Our target was a cation transporter from Methylomarinum, or possibly one domain of it, and the partner was a small helical binder of 72 residues. Here is the target chain: MDTKNFTLVKTWENRIKAVSPVLKDEPDRAYIFQILLNKRPEISELQISVKSGEIDIRYDAEKMPRAALLKAMDAMLANVAKKPVAAVKKQLPGTPEEIELLVEGMSCPACALLIEMSLKKEEQIVDASADLETKRVKVYGTQSKRQVIEKIEKLGYKHIVESK

And this was the binder we started from: QFVFSDEFLKKLLEALFDGDEEMFEAHFSVMAEQVNEESREELEEELRAVERMGFDEALERLKKFIDKLFNN

The predicted pose of the binder on its target:
Amino acid sequence: MDTKNFTLVKTWENRIKAVSPVLKDEPDRAYIFQILLNKRPEISELQISVKSGEIDIRYDAEKMPRAALLKAMDAMLANVAKKPVAAVKKQLPGTPEEIELLVEGMSCPACALLIEMSLKKEEQIVDASADLETKRVKVYGTQSKRQVIEKIEKLGYKHIVESK
Amino acid sequence: QFVFSDEFLKKLLEALFDGDEEMFEAHFSVMAEQVNEESREELEEELRAVERMGFDEALERLKKFIDKLFNN
């Protein structure tokens, strides 16, 4: 079995150790990976070293064969790795413009921050702000209005009106 | 006074229960931005505890935890 997002270091009957560059120095990625993998009842113990990217897993091999565990780990690490790195410079395929939307479903400070943070992760978006008091989301970048609306709708906010 | 609506918390738990990594990370990142390191560890432990419950029970427990964390 070929794995793309980690290297096996050692295996035992009901334990593995691996190292993943996806998790090295990435505490948010490590936490998400840990939460999602611990959902599986076959996992009895999971420890991650963020400093080295080392993963140490104890599990019930009778319920989940090692090959299945490795496949699940590789898929989860691939998904976590798709998150944008904050330090990467953005390359824009055109002249940036400001887009303003009214997002009526933005009902709490956490909702506004979710929209703002999610939009800021997009490669074509230079900056974004979400104002709970006015229900307005402003986006500066090269994305189209439709693309921005679709991303906000994916977050679960459906009542979006173009205001300019 | 930072507030998480019932709908926000419901979406977070739905993502956790369904294994929707993108939605879970998006919602968790918002919460993680609002707490110090110690409270973040408590939040992580709480999410591990509720993941094995039924959804309605998990939601009520999480709402009480968030209320204590941000209103005390």
């Amino acid at each position: 079995m070929d794995t793309k997002n980690f290297t096996l270091v050692k295996t035992w009957e009901n334990r593995i150790k691996a190292v993943s560059p996806v998790l090295k120095d990435e505490p948010d990625r490590a936490y998400i990976f840990q939460i999602l993998l611990n959902k599986r009842p076959e996992i009895s113990e999971l420890q991650i070293s963020v400093k080295s990217g080392e993963i140490d897993i104890r599990y019930d091999a009778e319920k989940m064969p090692r090959a299945a565990l490795l496949k699940a780990m590789d898929a989860m690490l691939a998904n976590v790795a798709k998150k944008p790195v904050a330090a990467v410079k953005k390359q824009l395929p055109g002249t940036p413009e400001e887009i303003e939307l009214l997002v009526e479903g933005m009902s709490c400070p956490a909702c506004a921050l979710l929209i703002e943070m999610s939009l800021k992760k997009e490669e074509q978006i230079v900056d974004a702000s979400a104002d709970l008091e006015t229900k307005r989301v402003k986006v500066y970048g090269t994305q189209s209005k439709r693309q921005v609306i679709e991303k906000i709708e994916k977050l679960g906010y459906k009542h979006i009106v173009e205001s300019k | 006074q930072f507030v998480f609506s019932d709908e926000f918390l419901k979406k977070l738990l739905e993502a956790l229960f369904d294994g929707d990594e993108e939605m879970f990370e998006a919602h968790f990142s918002v919460m993680a931005e609002q707490v110090n390191e110690e409270s973040r560890e408590e939040l992580e432990e709480e999410l591990r505890a509720v993941e094995r419950m039924g959804f309605d029970e998990a939601l009520e427990r999480l709402k009480k935890f968030i209320d204590k964390l941000f209103n005390n």

How did that starting design sit on the target? The model gave no placement it could stand behind, so at the outset we could say where a residue lay in the binder but not what it touched. Please keep one thing in mind throughout: structures and binding effects alike were computed, never measured, and each verdict reflects how a structure prediction model scored the interface. Each step was compared with the running best, meaning the best design up to that point.

The first step was S5V + D18K. Ser5 lay in the loop leading into helix 1, and Asp18 was on helix 1 itself. With no trusted pose, neither had a known partner on the target. With both swaps in place, the complex was predicted to form less readily, so the starting design stayed as the running best. The new pose was no more trustworthy than the old one, so the contacts could not tell us why, or which swap mattered.

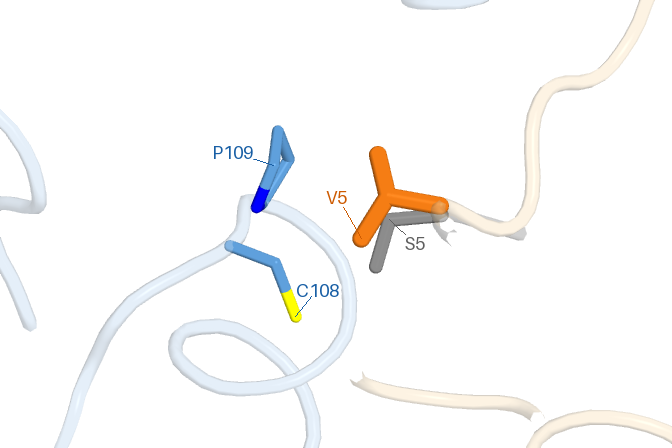
Close-up of S5V, with the old binder laid onto the new pose; the old side chain is gray, the new one orange, and target residues Cys108 and Pro109 blue. Throughout, dashed lines are the polar contacts of just the one model drawn; a bond that most other predictions lack is treated as absent in the text.

Step two was E44A + E51R, both on helix 3. One swap removed a negative charge and the other reversed one. Again, the old residues had no reliable contacts to report. The variant was predicted to bind less tightly than the running best, and we set it aside. Still without a dependable pose, we had no structural explanation.

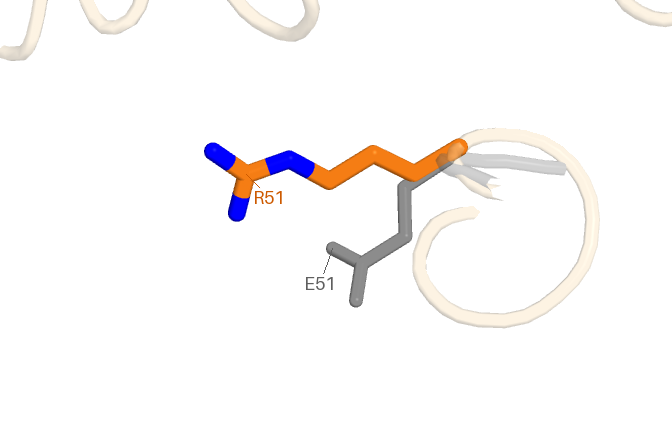
Close-up of E51R, with the old binder laid onto the new pose; no target residue is close enough to be drawn.

Step three was K11R + S29E, with Lys11 on helix 1 and Ser29 on helix 2. What they had touched before was unknown. The predicted verdict was beneficial, and the pair was carried forward. Now there was an interface to discuss. The Arg11 side chain hydrogen-bonded to the backbone of the target's Gly156 and to Tyr157, and lay against both residues. Glu29 formed salt bridges with the target's Lys83 and Lys121. A likely reason is that an acid suits a spot between two lysines, while arginine offers more hydrogen-bonding groups than lysine. The swaps came together, though, so neither gets sole credit.

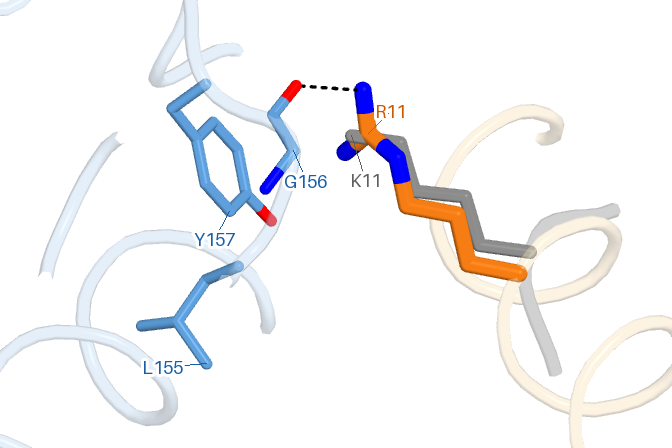
Close-up of K11R, with target residues Leu155, Gly156 and Tyr157.

Step four was a single swap, R40E, on helix 3. Arg40 had been making a salt bridge with the target's Asp28. With glutamate there instead, the complex was predicted to form more readily, and R40E joined the running best. This is a puzzle, because the salt bridge was gone and Glu40 had no steady contact of its own. The whole pose shifted, so the benefit may have come from elsewhere, but the local contacts don't account for it.

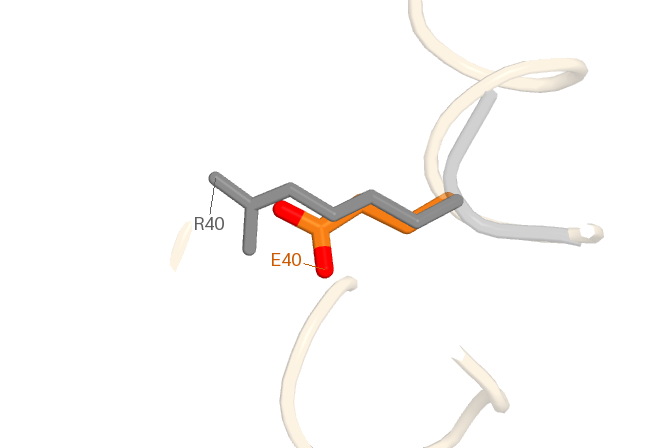
Close-up of R40E, with the old binder laid onto the new pose; no target residue is close enough to be drawn.

Step five was F8I + A26F. Phe8, on helix 1, was packed against the target's Ala110 and Leu114. Ala26, on helix 2, only grazed Leu114 and Ser118. The variant was predicted to bind far less tightly than the running best, so it was dropped, and the model could no longer place the binder with confidence. Isoleucine may fill that space differently from phenylalanine, or the larger residue at 26 may have crowded the helix; the pair cannot tell us which.

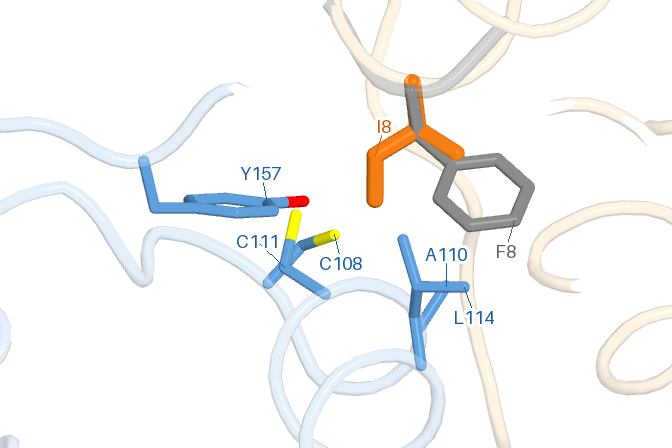
Close-up of F8I, with the variant laid onto the earlier design's pose and target residues Cys108, Ala110, Cys111, Leu114 and Tyr157.

Step six was S5Y, on its own. By now we knew that Ser5 rested against the target's Cys108. The predicted verdict was strongly detrimental, the running best stood, and the trusted pose was lost. Since nothing else had changed, the effect belongs to this swap. Tyrosine is much bulkier than serine, and probably did not fit so close to the target.

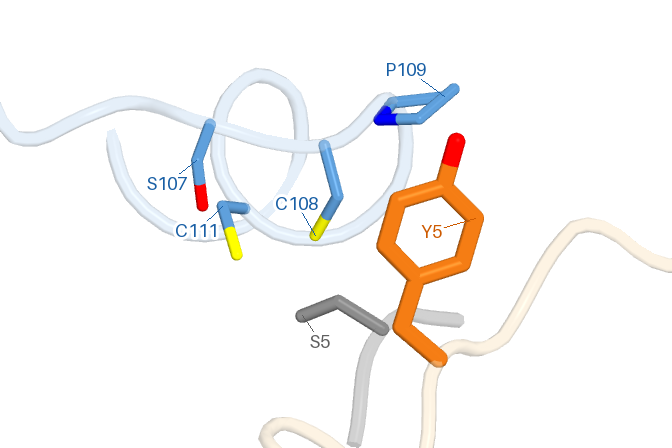
Close-up of S5Y, with target residues Ser107, Cys108, Pro109 and Cys111.

Step seven returned to two positions we had already seen, with F8W + A26V. Phe8 still packed on Ala110 and Leu114, and Ala26 still made only a light touch on Leu114 and Ser118. With these swaps, the complex was predicted to form far less readily, and they were not kept. No reliable pose survived. Tryptophan is aromatic too, so if position 8 was responsible, an aromatic ring alone was not enough, and size probably mattered as well.

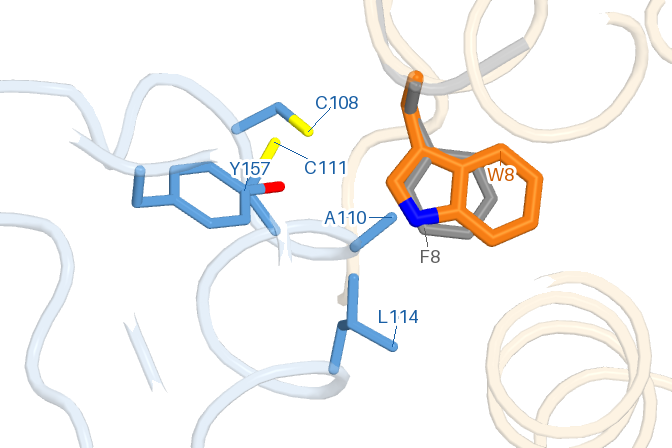
Close-up of F8W, with the variant laid onto the earlier design's pose and target residues Cys108, Ala110, Cys111, Leu114 and Tyr157.

Step eight was F8A + E29I. Phe8 had the same two partners as before. Glu29 was in a salt bridge with the target's Lys121 and lay against Met117. This variant was predicted to bind far less tightly than the running best, which therefore stayed put, and confidence in the pose vanished. Alanine gives up most of phenylalanine's greasy surface, and isoleucine cannot pair with a lysine. Either loss could have hurt.

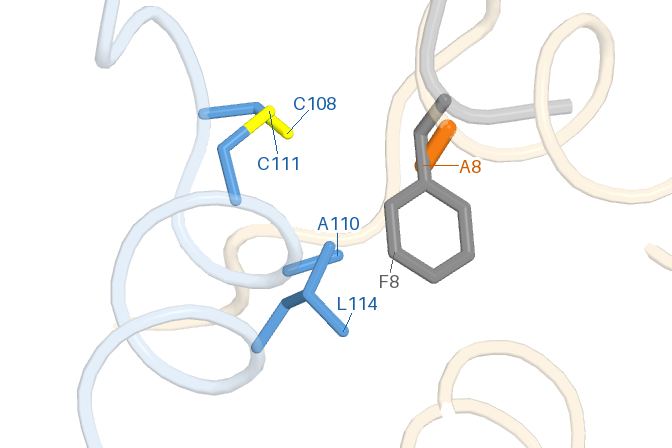
Close-up of F8A, with the variant laid onto the earlier design's pose and target residues Cys108, Ala110, Cys111 and Leu114.

Step nine was R11Y + A26F. Arg11 was holding the Gly156 backbone and Tyr157 through hydrogen bonds, while Ala26 made its usual slight contact with Leu114 and Ser118. The predicted verdict was strongly detrimental, and neither swap was kept. The binder again had no dependable placement. Tyrosine lacks arginine's charge and most of its hydrogen-bonding capacity, which may be part of the story, but A26F was present too.

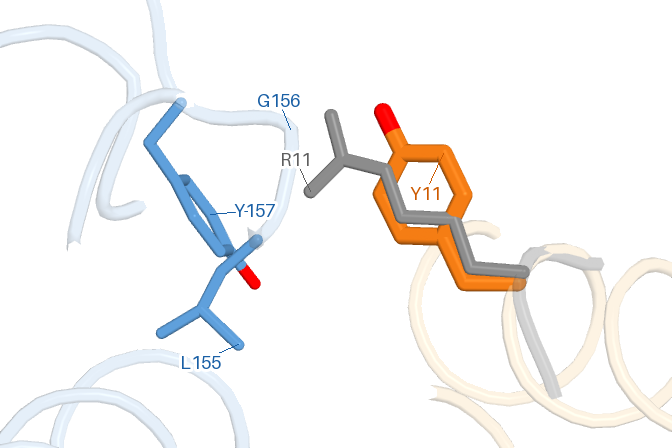
Close-up of R11Y, with the variant laid onto the earlier design's pose and target residues Leu155, Gly156 and Tyr157.

Step ten was Q1P + F2P, at the very start of the chain. Gln1 had no steady contact, whereas Phe2 packed on the target's Pro109, Ala110 and Leu113. With two prolines there, the complex was predicted to form more readily, and both swaps were carried forward. Yet the new contacts were slimmer: Pro1 brushed Ser107, Pro109 and Leu132, and Pro2 brushed Cys108 and Pro109. Contacts alone don't explain the gain. Proline is stiff, so a less floppy chain end is one possibility.

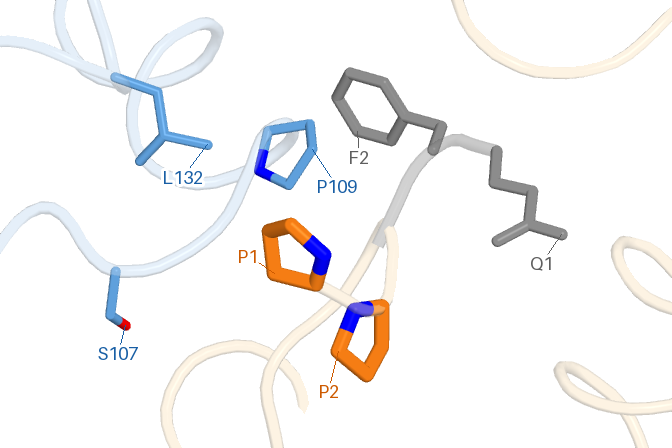
Close-up of Q1P and F2P, with the old binder laid onto the new pose and target residues Ser107, Pro109 and Leu132.

Step eleven was S5L + E33M. Ser5 sat on Cys108, and Glu33, on helix 2, packed on Met117 and made a salt bridge with the target's Arg15. The variant was predicted to bind far less tightly than the running best, and was left behind. Leu5 actually touched both Ser107 and Cys108, and Met33 packed on Leu36 and Met117, so greasy contact was not lacking. What had gone was the salt bridge, which uncharged methionine cannot make, though the bulkier Leu5 may share the blame.

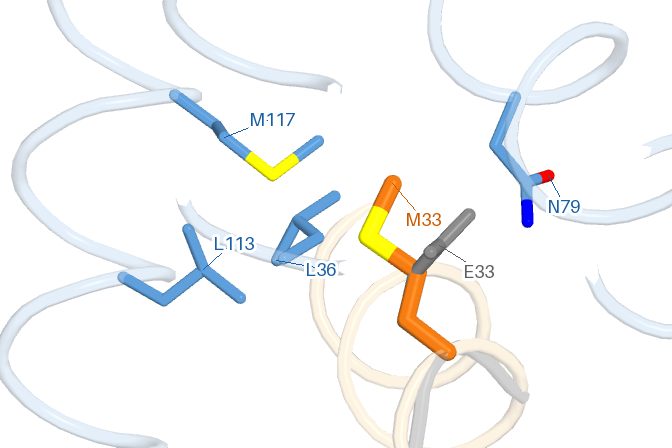
Close-up of E33M, with the old binder laid onto the new pose and target residues Leu36, Asn79, Leu113 and Met117.

Step twelve was Q34F + E41R. Gln34, on helix 2, just reached Leu113, and Glu41, on helix 3, had no steady contact. The predicted verdict was beneficial, and this pair entered the running best. Phe34 now packed on Ile32, Ile35, Pro109, Ala110 and Leu113 of the target, and neighboring Glu33 gained contact with Leu113. Arg41 still touched nothing steadily. A large greasy ring on a greasy patch is the likely reason, though E41R was never tested apart.

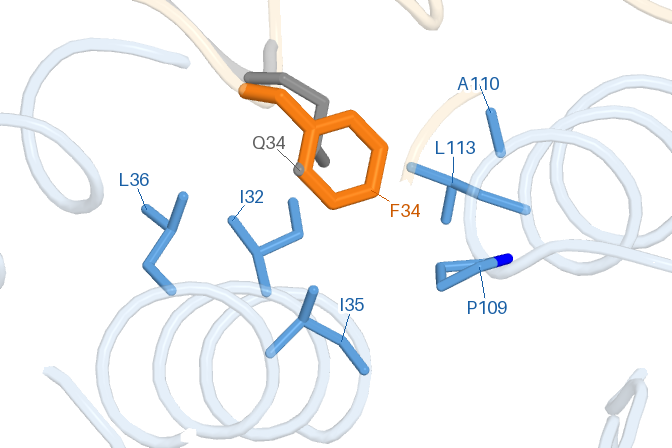
Close-up of Q34F, with the old binder laid onto the new pose and target residues Ile32, Ile35, Leu36, Pro109, Ala110 and Leu113.

Step thirteen was F8T + F70Y. Phe8 now packed on Cys111 as well as Ala110 and Leu114, and Phe70, on helix 4, lay against the target's Lys39. With these swaps, the complex was predicted to form far less readily, so the running best was unchanged. The confident pose disappeared. Threonine is smaller and more polar than phenylalanine, a poor match for those neighbors, but F70Y could have contributed.

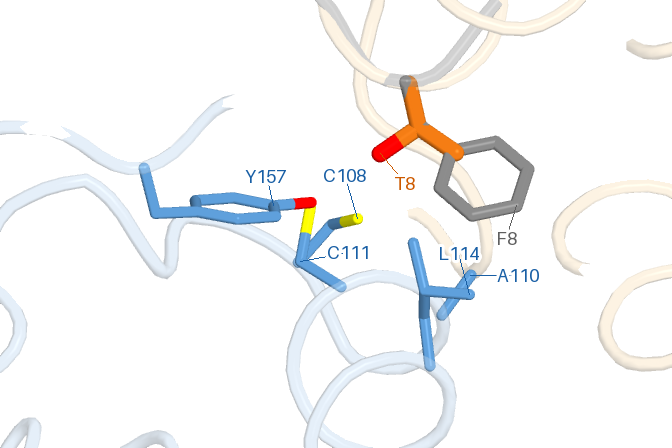
Close-up of F8T, with the variant laid onto the earlier design's pose and target residues Cys108, Ala110, Cys111, Leu114 and Tyr157.

Step fourteen was E33D alone. Glu33 was packed among the target's Ile32, Lys83, Leu113 and Met117. The variant was predicted to bind less tightly than the running best, and was not adopted. Asp33 kept only Leu113. The charge was the same, so the shorter side chain probably reached less of the target.

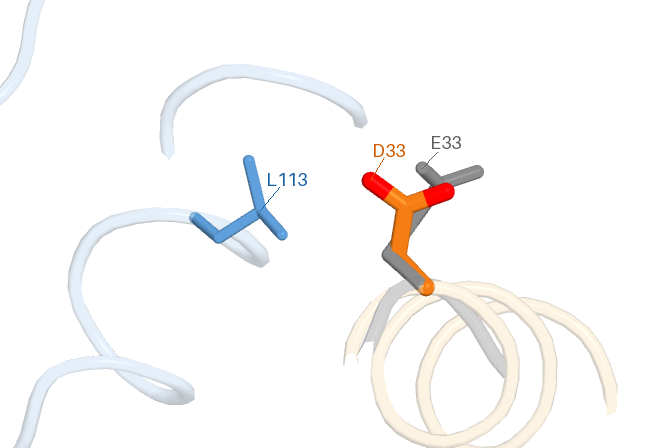
Close-up of E33D, with the old binder laid onto the new pose and target residue Leu113.

Step fifteen was F34A + F70Q. Phe34 covered its five target residues, and Phe70 leaned on Lys39. The predicted verdict was detrimental, and both phenylalanines stayed. Neither replacement made a steady contact, and Glu33 lost its hold on Leu113. Losing so much greasy surface probably explains the drop, but the two positions can't be separated.

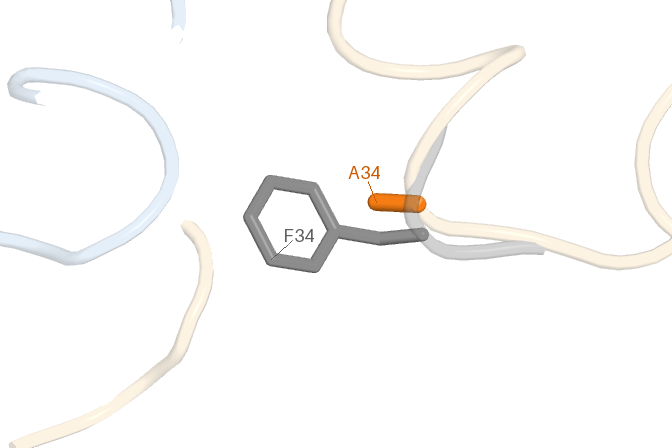
Close-up of F34A, with the old binder laid onto the new pose; no target residue is close enough to be drawn.

Step sixteen was N36D, in the loop after helix 2. Asn36 made only a glancing contact with the target's Asn79. With aspartate, the complex was predicted to form about as readily, and the running best was left as it was. Asp36 had no steady contact, so there was probably little to lose.

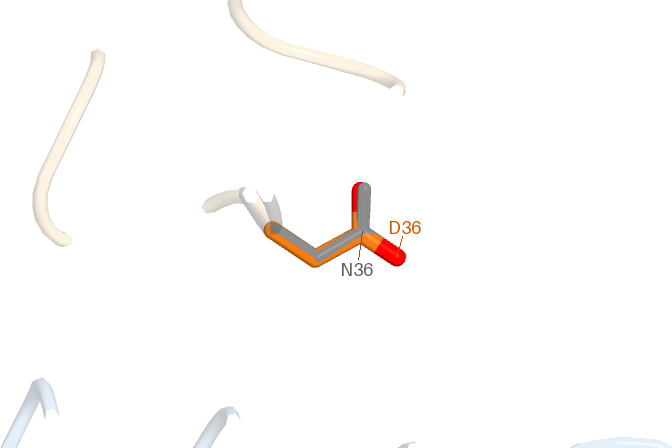
Close-up of N36D, with the old binder laid onto the new pose; no target residue is close enough to be drawn.

That made the step-twelve design the overall best. It carried Q1P, F2P, K11R, S29E, Q34F, R40E and E41R, was predicted to bind far better than the start, and had a confident modelled interface: PPVFSDEFLKRLLEALFDGDEEMFEAHFEVMAEFVNEESERELEEELRAVERMGFDEALERLKKFIDKLFNN

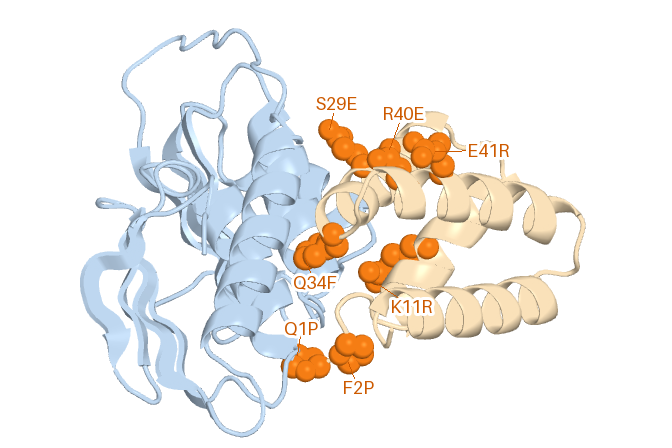
The whole final complex, with the target pale blue, the binder pale orange, and the side chains that differ from the start shown as orange spheres.

So what did this target want from a binder? The predictions favored a greasy center with charged and polar contacts around it. Position 34 called for a large greasy side chain over Ile32, Ile35, Pro109, Ala110 and Leu113. Position 8 favored phenylalanine against Ala110, Cys111 and Leu114; four replacements did far worse, though always alongside another swap. Val30 also packed into this region. Around it, the predictions favored arginine at 11 for Gly156 and Tyr157, and acids at 22 and 29 for Lys154 and Lys121. At 33 they favored glutamate, with aspartate apparently too short. Position 5 was best kept small: tyrosine failed there by itself, and valine and leucine failed in company. Larger residues at 26 are best avoided too, and Phe70 is best kept, but both of those lessons rest on paired swaps.